# Mutating a nanobody against a CBS domain protein

The target is a CBS domain-containing protein from Planctomycetia, possibly one domain of it.

Target sequence: MKKHAPHVRDYMTHLPVEAERCETANDGIEIMRRHSIRHIPVMNGSHLVGIVSQRDLLEARVRLGDDFASTSLDQICTTDVLTVSPVDPIDDVARKMLARDAHSAVVVDRGFVVGIFTTSDALRFIANVFGQANS

The site centers on an acidic loop, L15 to E23, flanked by helical residues D27 to H35, the G45–S46 loop and a strand carrying F112 to V114.

Starting nanobody: EVQLVESGGGLVQAGGSLRLSCVASGITIAGNQLAWYRQPPGNERDWVATIRNDYTFYADSVKGRFTVSRDNAKNTLYLQMNSLEPEDTATYYCWDRDNFIWGQGTLVTVSS

Backbone model:
């Protein structure tokens, strides 16, 4: 187990879609609902701007009131994003998340977003690995 | 050879219509997140429309006038542009998010 620390790509959440930075908060809600996801990368073309979470949208709805629905995602998303490689070991990724008080890390391969590793993903790994025999 | 090739651009009078095509070769676009962007002369590239599975999203400036669609049998993404305005003048690009590839662009000029 210790000698074969899994790569983050093996336990990350695969995000099937991305949002464009000028799409609205309502678009973000619809994307999350239609794809049953809680995080969306926010892009400017092929360039990562940030990540928007379901929590970000809920908090923004309270803060923005009537302006929420039409507010662009780049005004809501988290822009100080921890990025990691698909082959980074998950314990290294977890240490980086703790050091930055980050709840997620965006997994980038050759400049492209391929997934996200969240605190929920880390908990799922722990539950699965230690819930099996020999934990 | 993997590529996206846009066509259908040209000169059109205000109020007119054009249909852009983006033909993929060397890759399959079925099920992918595909988008149209445009770059007006001397300006940054702006998002126009995105198709995700079977549903679409549009920039506010084109809602009700533009329709994005795809034909999986022809491996082609379309942009139907109606009620064109001079402000729609730009080079239009298609983008395949899943394969990380841009087309080379097609110029649309809308005259007064």
């Amino acid at each position: 187990m210790k000698k074969h620390a899994p790569h983050v790509r093996d336990y990350m959440t695969h995000l099937p879609v991305e949002a464009e930075r000028c799409e609205t908060a309502n678009d973000g809600i619809e994307i999350m609902r239609r794809h049953s996801i809680r995080h969306i990368p926010v892009m400017n073309g092929s360039h990562l701007v940030g990540i928007v979470s379901q929590r970000d949208l809920l908090e923004a709805r309270v803060r923005l009131g009537d302006d929420f629905a039409s507010t662009s995602l780049d005004q809501i998303c988290t822009t100080d994003v921890l990025t990691v490689s698909p082959v980074d070991p998950i314990d290294d990724v977890a240490r980086k998340m703790l050091a930055r008080d980050a709840h997620s890390a965006v997994v980038v391969d050759r400049g492209f977003v391929v997934g996200i590793f969240t605190t929920s993903d880390a908990l799922r790994f722990i539950a699965n690995v230690f819930g099996q025999a020999n934990s | 050879e993997v590529q996206l090739v846009e066509s259908g651009g040209g000169l059109v009078q205000a109020g007119g219509s054009l249909r852009l095509s983006c033909v993929a070769s060397g890759i399959t676009i079925a099920g992918n997140q595909l988008a149209w962007y445009r770059q007006p002369p001397g300006n940054e590239r702006d998002w126009v429309a995105t198709i995700r599975n079977d549903y679409t999203f549009y920039a506010d400036s084109v809602k009700g006038r533009f329709t994005v669609s795809r034909d999986n049998a022809k491996n082609t993404l379309y942009l139907q542009m109606n009620s064109l305005e001079p402000e729609d003048t730009a080079t239009y690009y298609c983008w395949d998010r899943d394969n990380f590839i841009w087309g080379q662009g097609t110029l649309v000029t809308v005259s007064s």

Numbering is sequential along each chain. All structures and outcomes here are computational predictions, not assay results. Each candidate is built on, and compared with, the best design so far, the baseline. Mutations are always in the binder.

## R97→L

R97→L weakens predicted binding. In CDR3, R97 forms a salt bridge with target E18 and hydrogen-bonds to the backbone of target L15. Leucine can do neither, which probably explains why the candidate has no reliable pose.

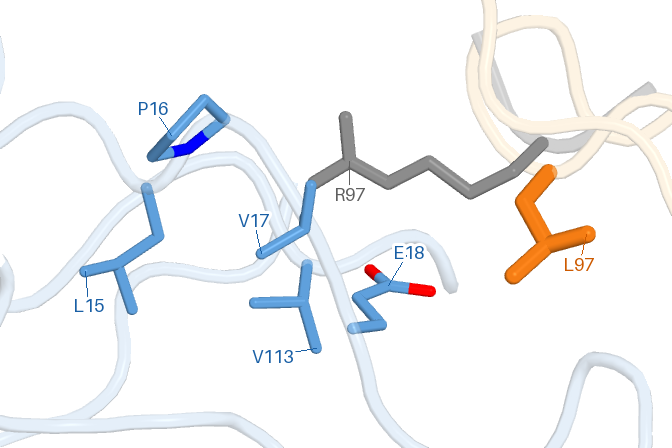
R97→L overlaid on the baseline pose near target L15 and E18, with the old side chain gray, the new one orange and the target blue. In every panel, a dashed line is a polar contact in that particular model; the description keeps to bonds found in a majority of the models.

## F57→P/F100→D

Predicted affinity after F57→P/F100→D stands about level with the baseline's. CDR2 position 57 shifts its packing from target D27 to E23, while CDR3 position 100 still touches target F112. Neither phenylalanine looks essential, though opposing effects could cancel. Neither mutation is kept.

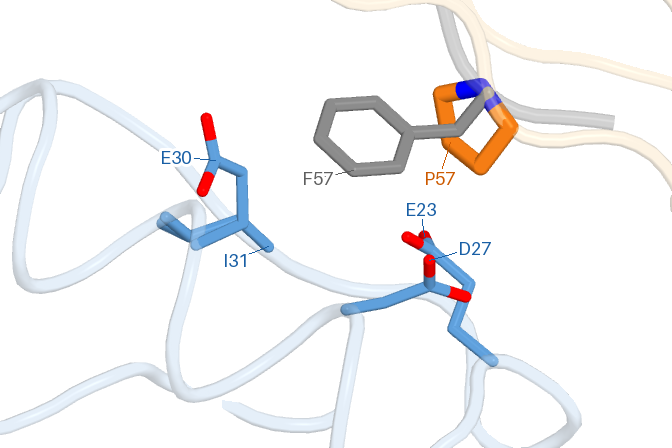
F57→P beside target E23 and D27.

## W95→Y/R97→K

I'd call W95→Y/R97→K a predicted loser, and it has no dependable pose. Tyrosine shrinks the CDR3 ring resting on target S46, and lysine keeps R97's charge with fewer hydrogen-bond donors. Either could be responsible.

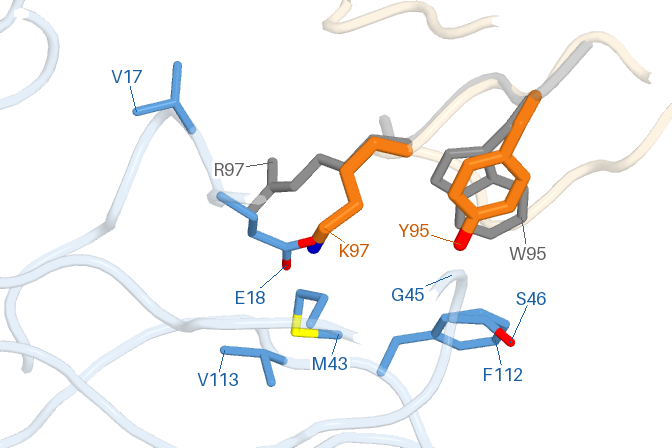
W95→Y/R97→K overlaid on the baseline pose near target E18 and S46.

## F100→Q

With F100→Q, the computed outcome is an improvement. Glutamine still lies against target F112, and binder R97 adds packing on target L15. A polar, flexible side chain may suit this strand edge, though the contacts change too little to say. This becomes the baseline.

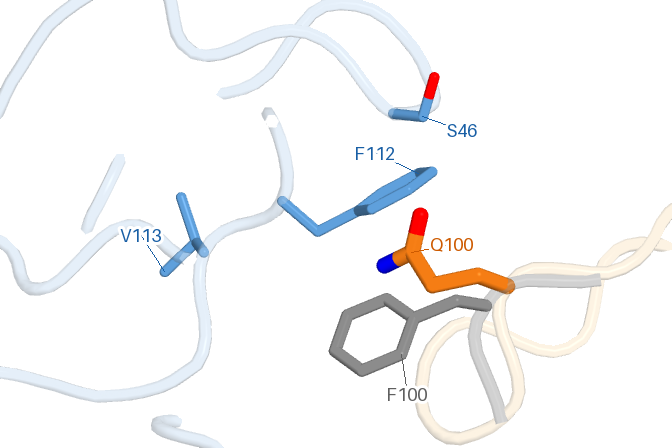
F100→Q beside target F112 and V113.

## F57→S

What F57→S does, basically, is boost predicted binding. Serine trades phenylalanine's packing on target D27, E30 and I31 for a hydrogen bond to E23. Binder D54 gains a salt bridge with target R34, and binder Y55 bonds to D27. A small donor seems to suit these carboxylates better than a greasy ring. S57 joins the baseline.

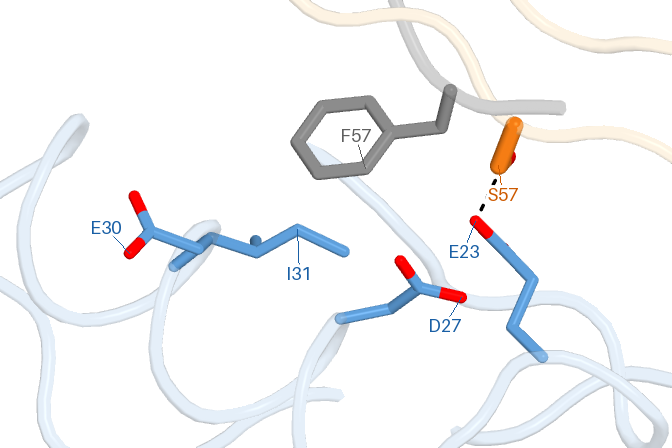
F57→S near target E23, D27, E30 and I31.

## R52→L/R97→K

R52→L/R97→K sharply weakens predicted binding, and no convincing pose emerges. CDR2's R52 packs on target V17 and I31, hydrogen-bonds to E18's backbone and forms a salt bridge with E23. Leucine could supply only the packing, but R97→K shares the suspicion.

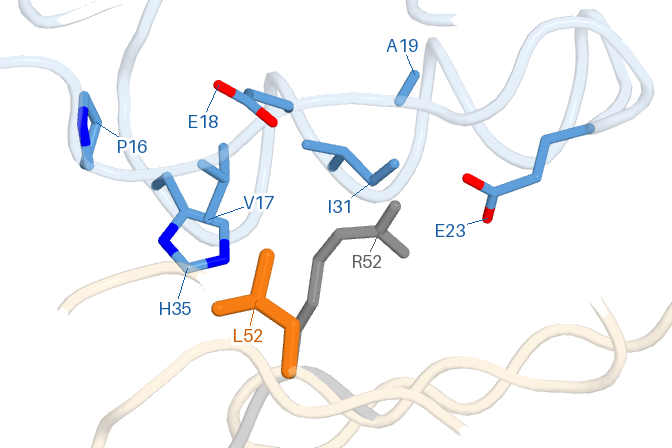
R52→L overlaid on the baseline pose near target V17, E18 and E23.

## I29→L/R52→K

Modelled affinity after I29→L/R52→K falls far below the baseline's, with the pose uncertain. CDR1's I29 has no lasting target contact, so I suspect lysine, which may fail to span target E18's backbone and E23. An indirect effect of L29 remains possible.

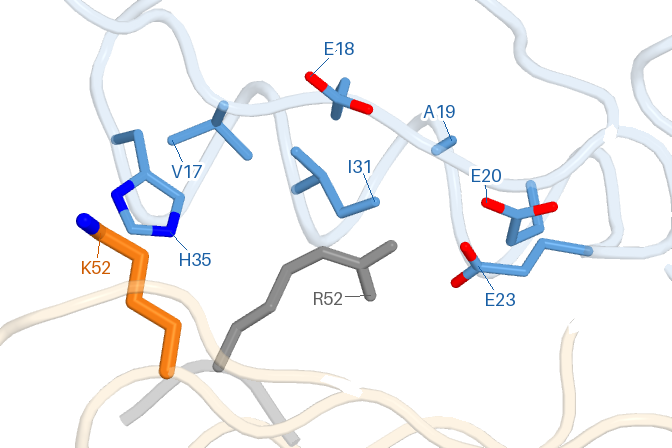
R52→K beside target E18 and E23.

## R52→Y/Y55→L

I'd call R52→Y/Y55→L a big predicted loser. Position 52 gives up the charge facing target E23, and CDR2's Y55 loses the hydroxyl bonded to target D27 and the ring lying along E30, I31 and R34. With no settled pose, I can't divide the blame.

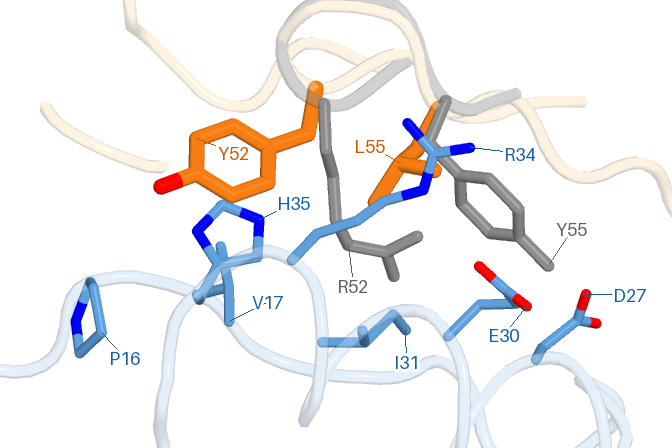
R52→Y/Y55→L overlaid on the baseline pose near target D27, I31 and R34.

## S57→K

With S57→K, the computed outcome is a steep decline. Lysine sounds attractive where serine bonds to target E23, yet no reliable pose forms. It may be too long, or put positive charge too near binder R52.

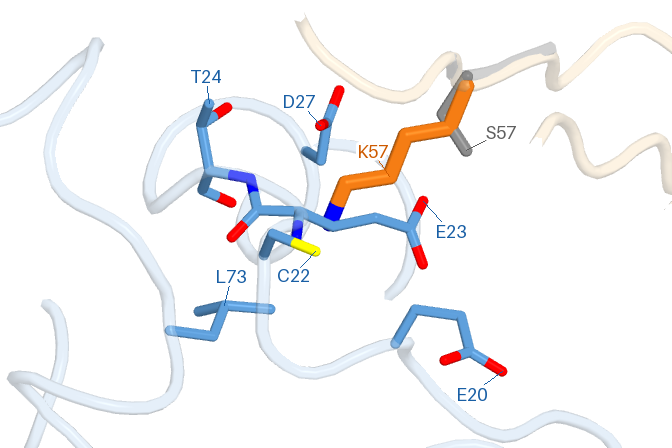
S57→K overlaid on the baseline pose near target E23 and D27.

## N53→G/R97→W

N53→G/R97→W greatly reduces predicted binding and leaves the pose unresolved. CDR2's N53 only grazes target H35, though glycine could loosen the loop. The likelier problem is a bulky, neutral tryptophan replacing the salt bridge to target E18.

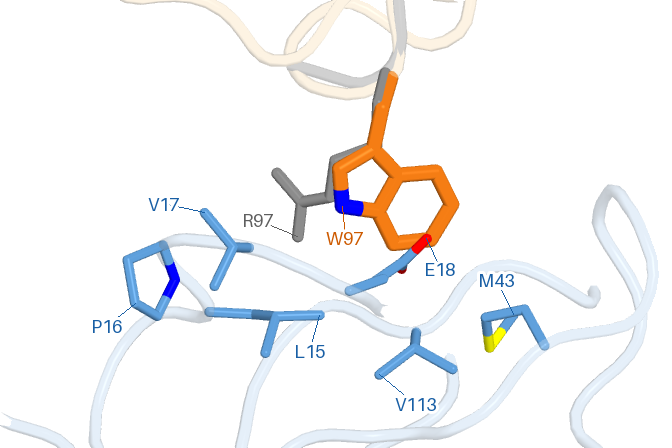
R97→W overlaid on the baseline pose near target L15 and E18.

## R52→N/N53→V

R52→N/N53→V is expected to weaken binding severely, and gives no trustworthy pose. Asparagine probably lacks the reach and charge to engage both target E18's backbone and E23. Valine's effect near target H35 can't be separated out.

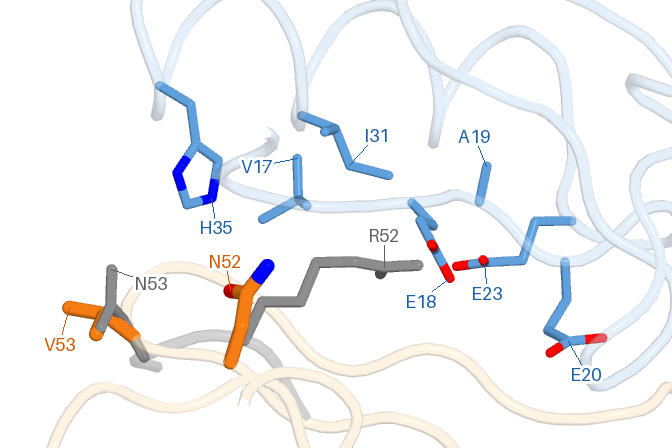
R52→N/N53→V overlaid on the baseline pose near target E18, E23 and H35.

## R52→K/R97→K

Predicted affinity after R52→K/R97→K stands far below the baseline's, without a firm pose. Both charges survive, so charge alone appears insufficient. Arginine's flat, branched tip can bind a carboxylate and a backbone carbonyl together, which lysine does less readily.

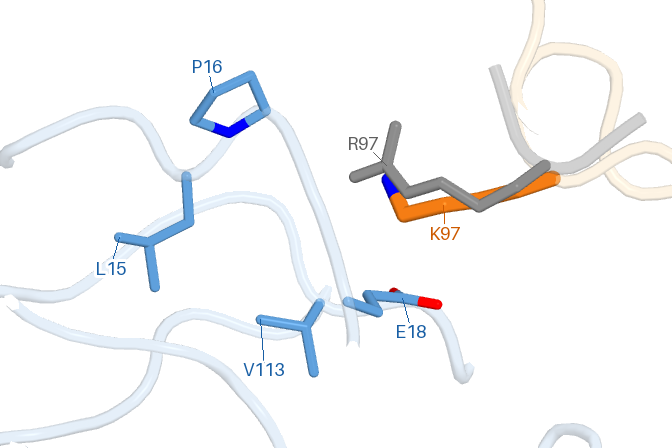
R97→K beside target L15, P16 and E18.

## R52→K/Y55→F

I'd call R52→K/Y55→F a heavy predicted loser, with no clear pose. Phenylalanine keeps the ring but cannot hydrogen-bond to target D27. Since R52→K accompanies other large losses, this says little about the hydroxyl itself.

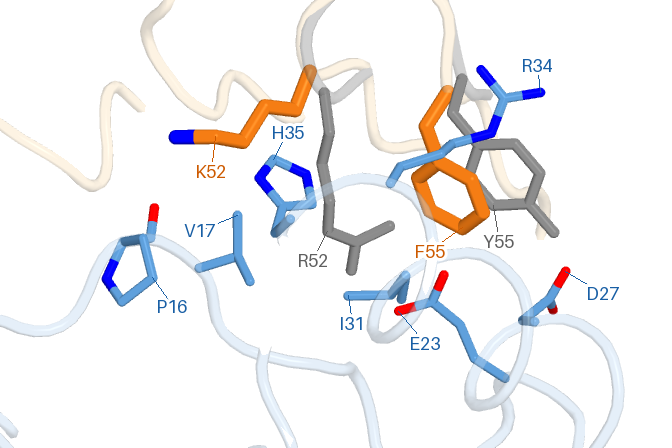
R52→K/Y55→F overlaid on the baseline pose near target E23, D27 and R34.

## S57→N/D98→N

With S57→N/D98→N, the computed outcome is a large improvement. N57 hydrogen-bonds to both target E23 and D27, where serine reached only E23. Binder Y55 moves its bond from D27 to H35, and binder R97 gains one to target V113's backbone.

In CDR3, N98 just brushes target L15, where aspartate made no steady contact; dropping a negative charge may also help against an acidic site. Neither mutation is tested alone, and both enter the baseline.

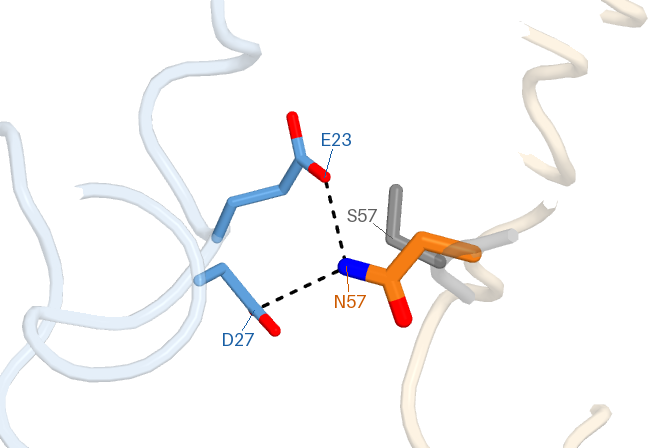
S57→N beside target E23 and D27.

## R52→H

R52→H sharply reduces predicted binding. Histidine contacts target H35 in place of arginine's V17, E18, E23 and I31, and binder R97 loses its hold on target L15 and P16. This single mutation is the most direct evidence that arginine anchors CDR2.

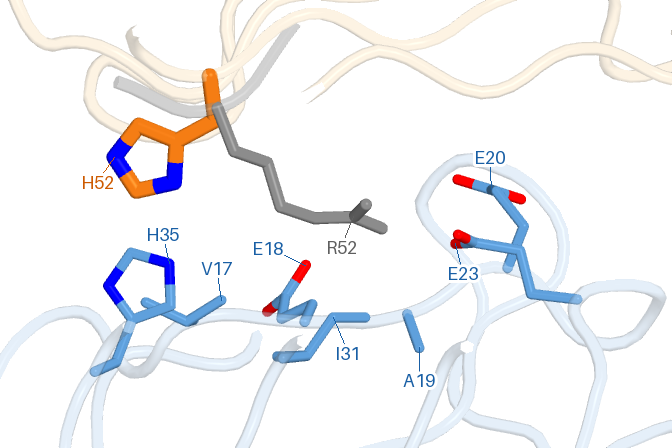
R52→H near target E18, E23 and H35.

## N98→F

N98→F weakens predicted binding. Phenylalanine packs against target L15, which asparagine hardly reaches, so the contacts don't explain the loss. More hydrophobic contact is not automatically better.

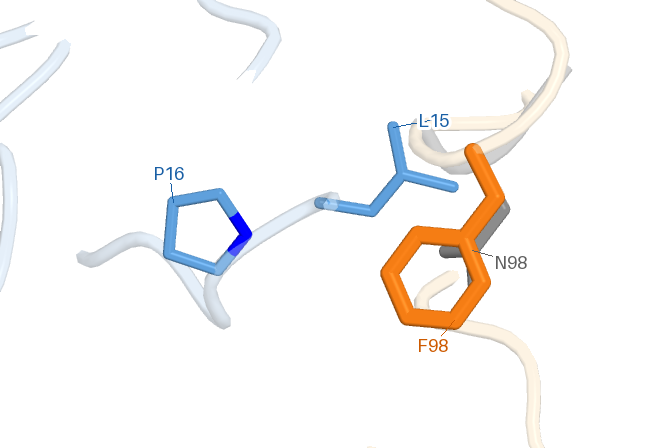
N98→F beside target L15 and P16.

## N57→R/W95→N

Modelled affinity after N57→R/W95→N lands far below the baseline's. R57 takes over the salt bridge to target E23 and the bond to E18's backbone, both of which binder R52 loses, suggesting the arginines compete. Meanwhile N95 gives up tryptophan's packing on target S46 and F112. Both mutations could contribute.

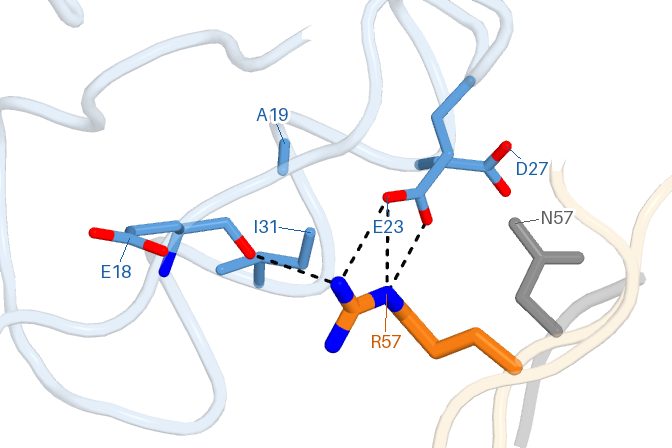
N57→R near target E18, E23 and D27.

## The best design

The best design comes from the S57→N/D98→N candidate and differs from the start by F57→N/D98→N/F100→Q. Its predicted binding is far better than the start's, with a confidently modelled interface.

Final sequence: EVQLVESGGGLVQAGGSLRLSCVASGITIAGNQLAWYRQPPGNERDWVATIRNDYTNYADSVKGRFTVSRDNAKNTLYLQMNSLEPEDTATYYCWDRNNQIWGQGTLVTVSS

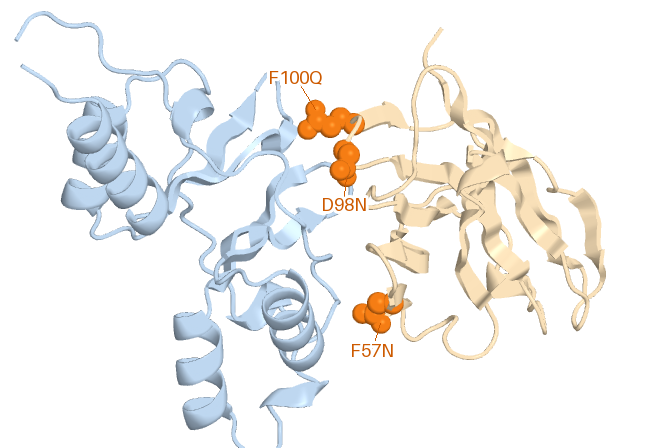
The final complex, target pale blue and binder pale orange, with side chains that differ from the start as orange spheres.

## What this target wants

The predictions favor arginine at binder positions 52 and 97, pairing with target E23 and E18 respectively while also bonding to backbone. Every candidate replacing either fares worse, including those with lysine.

At binder 57 they favor a compact, neutral hydrogen-bond donor facing target E23 and D27. At 100 they favor glutamine, which in the final model touches target F112 and bonds to V113's backbone. Asparagine at 98 is preferred over phenylalanine.

I'd keep binder Y55 against target R34 and H35, and W95 against target S46 and F112, though neither is mutated alone. Binder Q33, D54 and framework Y37 and W47 also contact the target but go untested.

Above all, the predictions favor leaving both arginines in place and avoiding long positive side chains at 57, however inviting the nearby acids look.